Scientist: What surface does this nanobody cover on its target, an Nlp family transcriptional regulator from Gammaproteobacteria? Here are the two chains.

Target: MSKQKAHSNQDWHRQDVLAEIRKKGVSLAELGRHHGYENPTTLYNVFKAPYPKVEKIIAEFLGTKPEAIWPSRYVNKGVSKFSTTTVSTQQQVA

Starting nanobody: DVQLVESGGGLVQPGGSLRLSCAASESIFSKYAMAWYRQGPGEQRELVAVIFSDGVTLYADSVKGRFTISRDNAKNMVYLLMSNLRPEDTAVYYCNRSIHGPWGQGTQVTVSS

This is the structural model for those sequences.
Amino acid sequence: MSKQKAHSNQDWHRQDVLAEIRKKGVSLAELGRHHGYENPTTLYNVFKAPYPKVEKIIAEFLGTKPEAIWPSRYVNKGVSKFSTTTVSTQQQVA
Amino acid sequence: DVQLVESGGGLVQPGGSLRLSCAASESIFSKYAMAWYRQGPGEQRELVAVIFSDGVTLYADSVKGRFTISRDNAKNMVYLLMSNLRPEDTAVYYCNRSIHGPWGQGTQVTVSS
């Protein structure tokens, strides 16, 4: 009972996200290159800090919503706490 | 409540073409990346092509230059135009947004040598 209620507020572990991408036969680096990111480390920044653009790309590829993967980063149904182009790696405000 | 129906498969000679269709029962189709997968005899299901909601596409190396994925969000349809077909393209083809299902029955493509 308590696990179901807390489940929606738990971010996926980084390795679980990467594993799901690899199960579809693509690396995160390949996914980034198809979206115009030549540097593979760019997409990995999503695991260090909120990055709504990359969150959307990954979630769409996995067939889900970004708030299902990173519930701590979203308020209301799918509204990012960080929906700005000026998001830094350390700007996580409650 | 999501039902996926694949169609357009058949028997074709090498070098031929087919156009597969995927119909979804639900309009949320337009918010997700949609993909075609295929499964040959005794093989695992493999990714063939992806189309994102913004139109970005991704193709497996084995089909690049021969297959084209497209979508019509107004009709909740995804298509796979297959050209220059080869015997190794023989498989059941499935559309989906998630490898975890639900899966449709698929559509059989057979390329006879």

Colleague: A patch of helices and adjoining loops. The target offers hydrophobic Val26, Leu31 and Phe61, histidines 34 and 35, and charged Glu20, Lys23, Lys24 and Glu60, with a loop from Gly63 to Lys65 alongside. Numbering is sequential along each chain and follows no antibody scheme. Every structure and outcome here is computed, and none is measured.

Scientist: How does the starting nanobody respond to p.Ala33Gly+p.His100Phe?

Colleague: Predicted affinity falls sharply, and the mutant has no reliable placement on the target. Ala33 in CDR1 normally rests against the target's Glu60, while His100 in CDR3 hydrogen-bonds to its Glu20. Glycine removes a methyl group and loosens the backbone, and phenylalanine cannot make that bond. Either could be responsible.

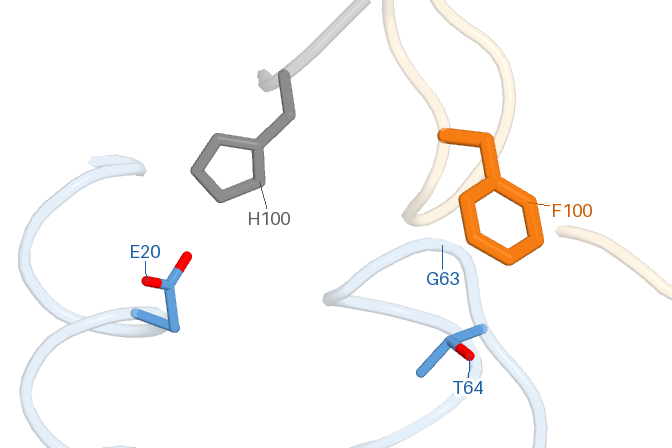
Close-up of p.His100Phe laid onto the earlier pose near target Glu20, Gly63 and Thr64, with the old side chain gray, the new one orange and target residues blue. These views use one predicted model apiece and draw its polar contacts as dashes; only those that persist from model to model count as bonds in the text.

Scientist: What about p.Ser98Tyr in CDR3?

Colleague: It ranks far worse. Ser98 only grazes the target's Leu62, and with tyrosine the binding mode becomes uncertain. There may be too little room for a ring.

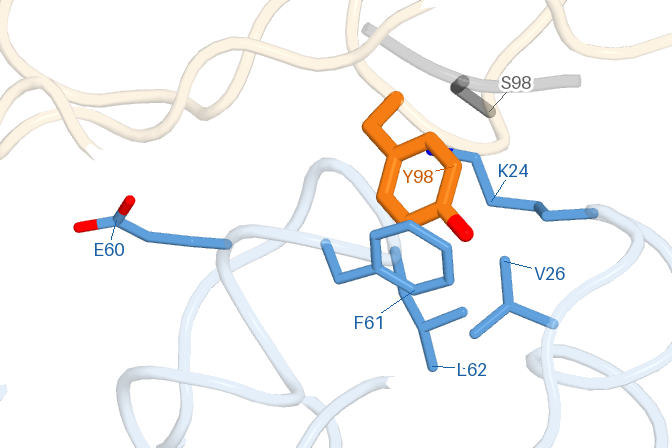
The p.Ser98Tyr change laid onto the earlier pose, with target Lys24, Val26, Glu60, Phe61 and Leu62.

Scientist: And p.Arg97Asp, next door?

Colleague: Predicted affinity is much lower. Arg97 lies against the target's Gly63, whereas the mutant finds no convincing orientation. Aspartate both shortens the side chain and reverses its charge, and this result cannot separate those effects.

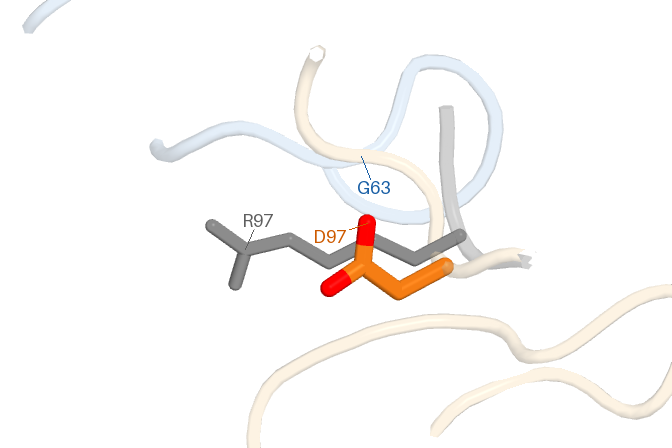
The p.Arg97Asp change laid onto the earlier pose, beside target Gly63.

Scientist: In CDR2, what does p.Ser53Arg do?

Colleague: It is predicted to diminish binding greatly. Ser53 hydrogen-bonds to the target's Glu60 through both backbone and side chain, and with arginine the docking is unresolved. A positive charge sounds attractive beside glutamate, but such a long side chain probably cannot keep serine's close geometry.

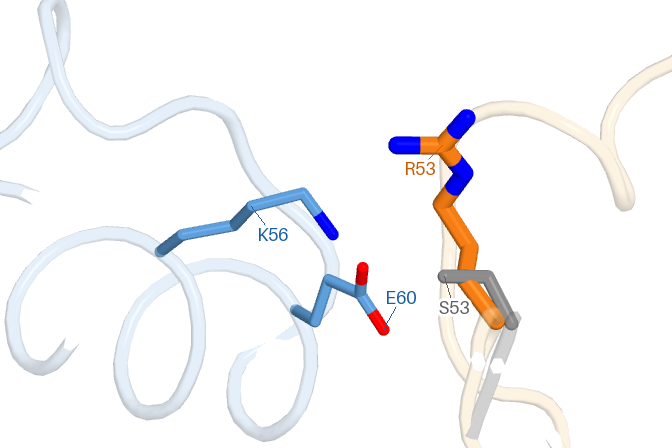
The p.Ser53Arg change laid onto the earlier pose, near target Lys56 and Glu60.

Scientist: How does p.Lys31Arg+p.Leu58Ala fare?

Colleague: It comes out far behind in the prediction, with no dependable arrangement of the complex. The nanobody's Lys31, in CDR1, just brushes the target's Glu60, and arginine keeps its charge. Leu58 in CDR2 covers the target's Val26 and His34, which alanine is probably too short to do. That makes alanine a suspect, though the pair doesn't isolate it.

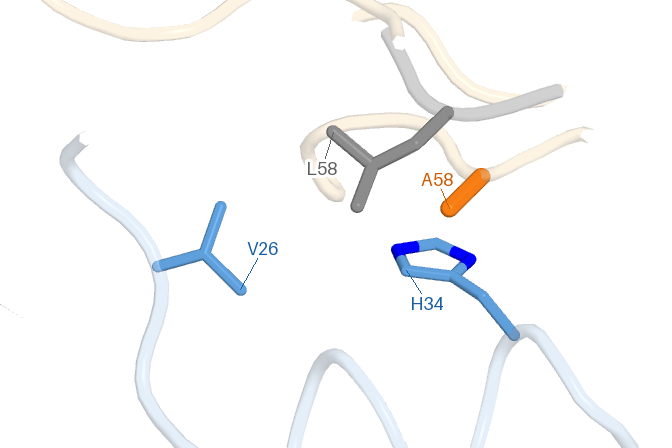
Close-up of p.Leu58Ala with target Val26 and His34.

Scientist: What happens with p.Val56Thr?

Colleague: Predicted affinity falls. Val56 in CDR2 sits against the target's His34 and His35, while threonine keeps only His35. The two side chains have nearly the same shape, so I infer that these rings are better served by a methyl than by a hydroxyl.

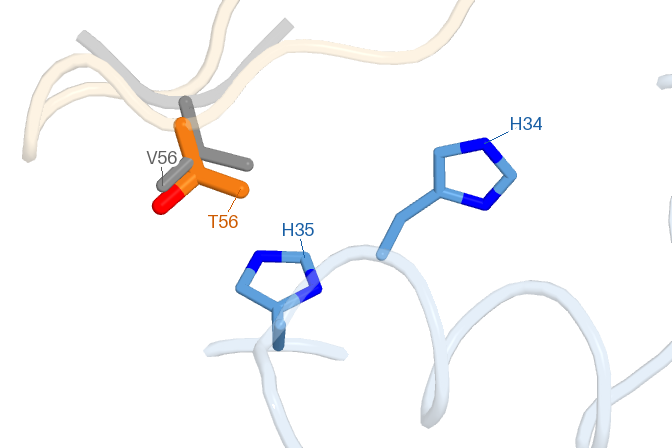
Close-up of p.Val56Thr with target His34 and His35.

Scientist: And p.Tyr32Lys+p.Leu58Glu?

Colleague: The pair ranks much worse, and its position on the target is unsettled. Tyr32 in CDR1 lies along the target's Gly63, Thr64 and Lys65, and Leu58 meets its Val26 and His34. Both changes put a charge where an uncharged side chain made contact, so either might cause the loss.

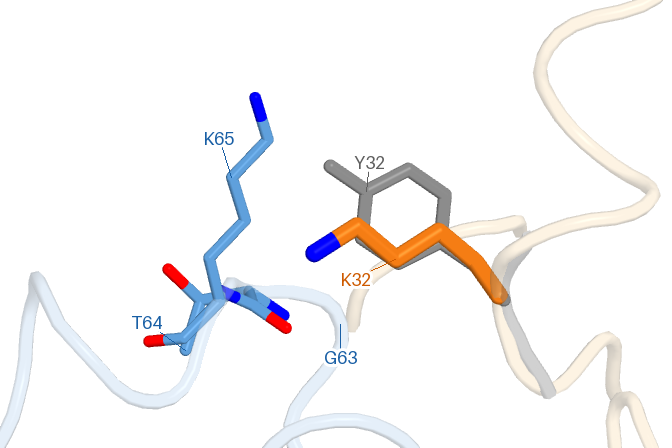
The p.Tyr32Lys change laid onto the earlier pose, with target Gly63, Thr64 and Lys65.

Scientist: What does p.Phe29Leu+p.Lys31Ile do in CDR1?

Colleague: Predicted affinity rises, and this becomes the running best. Position 29 has no consistent target contact as either residue. At position 31, isoleucine keeps a light touch on the target's Glu60 and adds one on its Lys65. Removing a positive charge near that lysine might help, as might a subtle reshaping of the loop, but these faint contacts don't show which change matters.

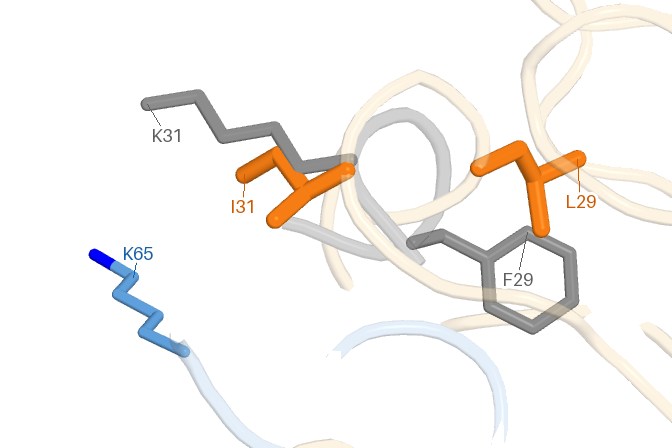
Close-up of p.Phe29Leu+p.Lys31Ile with target Lys65.

Scientist: With those two carried forward, what about p.Phe52His?

Colleague: Predicted affinity drops steeply. Phe52 in CDR2 nestles among the target's Leu31, His35, Glu60 and Phe61, and the histidine mutant cannot be placed with confidence. A smaller, more polar ring presumably fills this largely hydrophobic spot poorly.

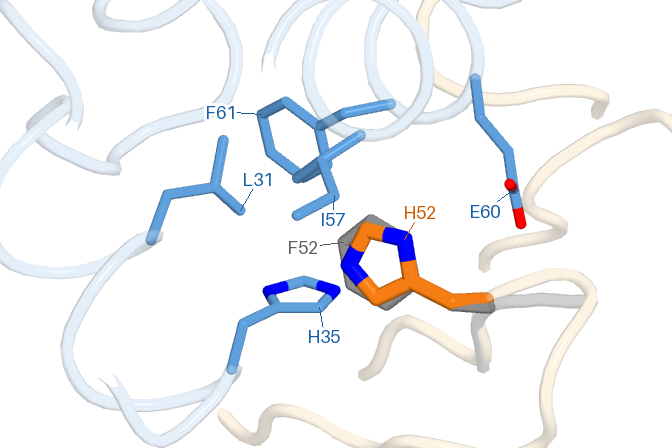
The p.Phe52His change laid onto the earlier pose, among target Leu31, His35, Ile57, Glu60 and Phe61.

Scientist: What does p.Tyr32Lys do by itself?

Colleague: It falls far behind the running best in the prediction. Tyrosine's contact with the target's Gly63 to Lys65 loop gives way to an undefined binding mode. So this change is damaging even alone, perhaps because it removes a flat ring and brings a positive charge near the target's Lys65.

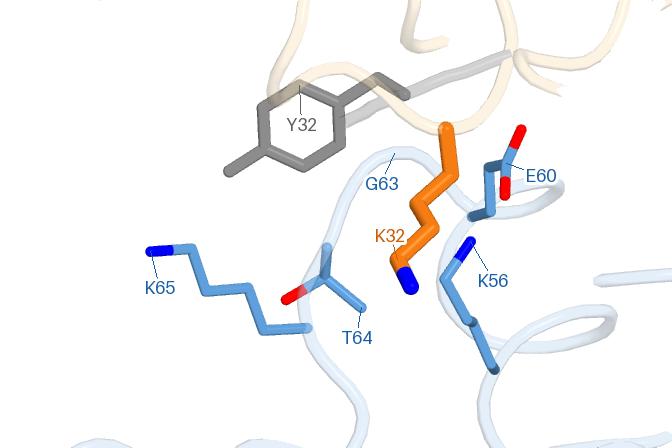
The p.Tyr32Lys change laid onto the earlier pose, with target Lys56, Glu60, Gly63, Thr64 and Lys65.

Scientist: And p.Tyr32Phe+p.His100Tyr?

Colleague: Predicted affinity is far lower, and no trustworthy complex emerges. Phenylalanine keeps the ring that lay along the target loop but drops the hydroxyl. Tyrosine is longer than His100 and may be unable to reproduce its hydrogen bond to the target's Glu20. Because they come together, neither can be blamed individually.

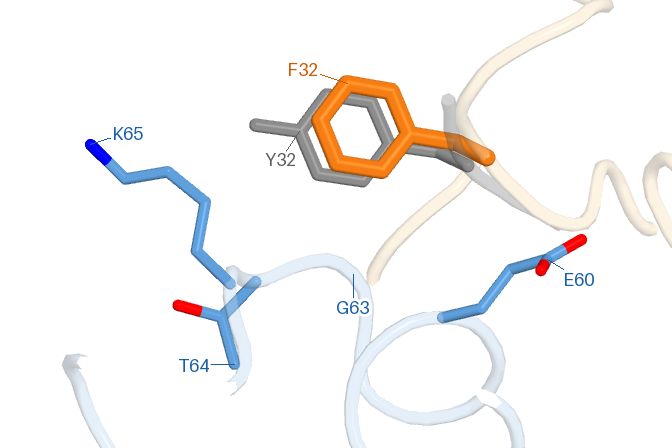
Close-up of p.Tyr32Phe with target Glu60, Gly63, Thr64 and Lys65.

Scientist: How does p.Ser98Tyr behave in the current running best?

Colleague: It ranks far worse here too, though now there is a structure to interpret. Where serine skims the target's Leu62, tyrosine skims Lys24, Leu62 and Gly63. Meanwhile the nanobody's Arg97 loses its contact with Gly63, and its Ile99 loses the target's Lys23. The ring seems to displace its neighbors while gaining only glancing contacts.

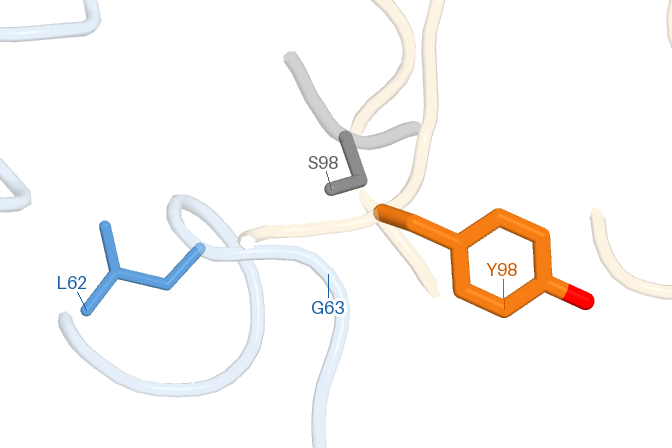
Close-up of p.Ser98Tyr with target Leu62 and Gly63.

Scientist: What about p.Ala33Glu?

Colleague: This is predicted to diminish binding severely. Ala33 fits against the target's Glu60, and their backbones share a hydrogen bond. With glutamate, the placement is no longer credible. So close an approach probably leaves little space for a longer side chain, especially one with the same charge as Glu60.

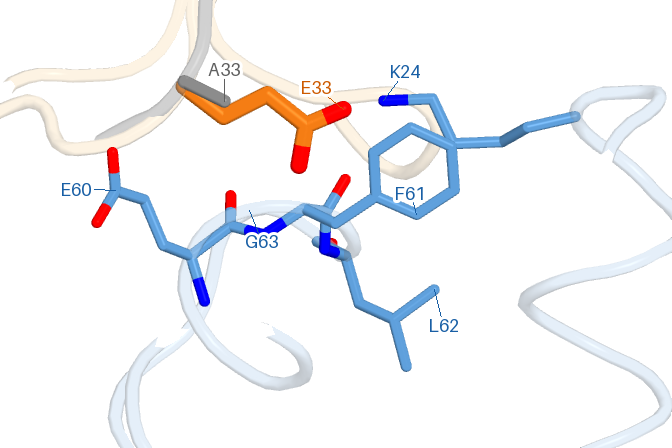
The p.Ala33Glu change laid onto the earlier pose, with target Lys24, Glu60, Phe61, Leu62 and Gly63.

Scientist: And p.Arg97Ser?

Colleague: Predicted affinity is lower. Arginine reaches the target's Gly63, but serine makes no lasting target contact. Taken with the aspartate result, this suggests that short polar side chains leave this part of the interface underfilled.

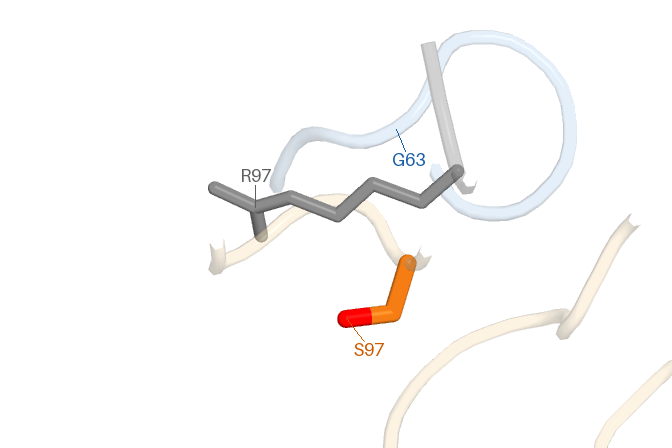
Close-up of p.Arg97Ser with target Gly63.

Scientist: What comes of p.Leu58Ile?

Colleague: It comes out ahead in the prediction and becomes the running best. Leucine touches the target's Val26 and His34, and isoleucine retains only His34, so the contacts don't explain the gain. Isoleucine is similarly hydrophobic, and its branching close to the backbone may suit the local strand.

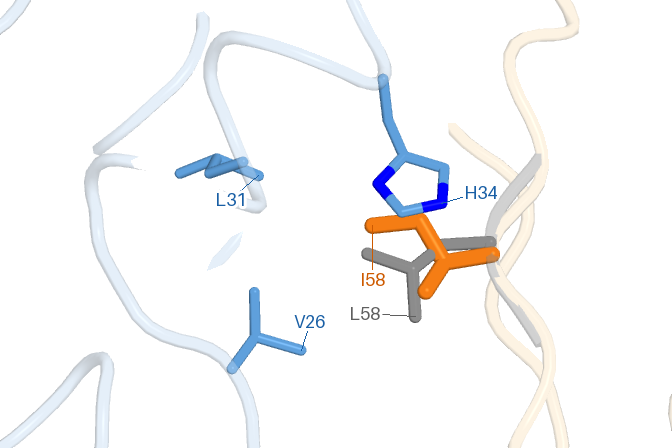
Close-up of p.Leu58Ile with target Val26, Leu31 and His34.

Scientist: Keeping Ile58, how does p.Tyr32Lys+p.Ser53Asn do?

Colleague: It ranks much worse, with the docking left in doubt. Before the changes, Tyr32 rests on the target's Gly63 and Thr64, and Ser53 hydrogen-bonds to its Glu60. Lysine at 32 already carries a heavy predicted penalty alone, so we learn little about asparagine.

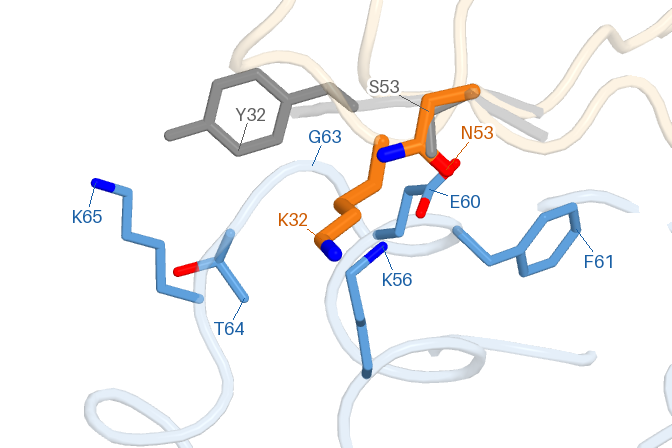
The p.Tyr32Lys+p.Ser53Asn changes laid onto the earlier pose, with target Lys56, Glu60, Phe61, Gly63, Thr64 and Lys65.

Scientist: What about p.Arg97Phe?

Colleague: It is predicted to boost binding and takes over as the running best. In the preceding design, Arg97 lies against the target's Gly63 and hydrogen-bonds to that residue's backbone, while its own backbone bonds to the target's Lys24. Phe97 keeps the Lys24 bond and pairs with Gly63 backbone to backbone. The nanobody's framework Leu47 also gains contact with the target's Gly25. Positive charge therefore looks dispensable here. Given serine and aspartate, a bulky side chain may help position the backbone.

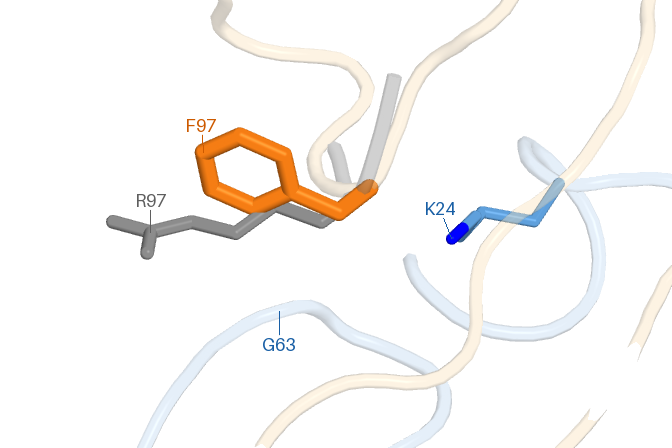
Close-up of p.Arg97Phe with target Lys24 and Gly63.

Scientist: And p.Ser53Thr on top of that?

Colleague: Predicted affinity is essentially unchanged, so the running best keeps serine. Threonine preserves the hydrogen bonds to the target's Glu60, fits against that residue and adds a bond to its Lys56. Framework Tyr37 also comes to rest against the target's Lys24. A small hydroxyl-bearing residue seems sufficient, and the extra contacts bring no clear predicted benefit.

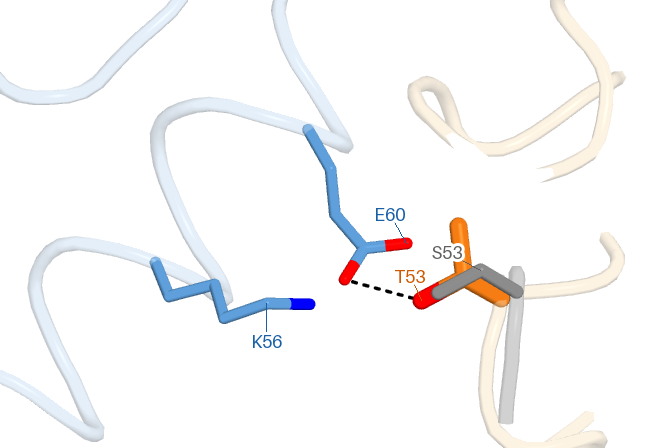
Close-up of p.Ser53Thr with target Lys56 and Glu60.

Scientist: Which design is best overall?

Colleague: The one carrying p.Phe29Leu+p.Lys31Ile+p.Leu58Ile+p.Arg97Phe. It ranks far better than the starting nanobody, and its interface is predicted with confidence.

Final nanobody: DVQLVESGGGLVQPGGSLRLSCAASESILSIYAMAWYRQGPGEQRELVAVIFSDGVTIYADSVKGRFTISRDNAKNMVYLLMSNLRPEDTAVYYCNFSIHGPWGQGTQVTVSS

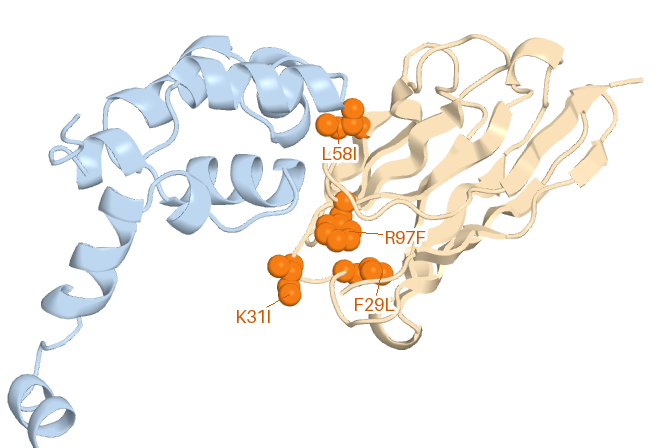
The whole final complex, with the target pale blue, the nanobody pale orange and side chains that differ from the start as orange spheres.

Scientist: So what does this target want from a binder?

Colleague: The predictions favor a hydrophobic CDR2 face: Phe52 among the target's Leu31, His35, Glu60 and Phe61, Val56 against its two histidines, and Ile58 against His34. Around the target's Glu60 they favor small residues, with alanine at nanobody position 33 and serine or threonine at 53. Tyr32 supplies a ring for the target's Gly63 and Thr64, and Leu29 with Ile31 is favored as a pair.

In CDR3 they favor bulky phenylalanine at 97, whose backbone bonds to the target's Lys24 and Gly63, beside a small serine at 98. Ile99 lies against the target's Lys23 and Lys24, and His100 bonds to its Glu20. The nanobody's Tyr37, Leu47 and Val50 meet the target's Lys24, Gly25 and Phe61 respectively. None of those five is changed alone, so their ideal side chains remain open.

The predictions argue against added polarity at nanobody positions 52 and 56, long charged side chains at 32, 33 and 53, short polar ones at 97, and a large ring at 98. They favor a close fit that preserves the existing hydrogen bonds over simply adding contacts.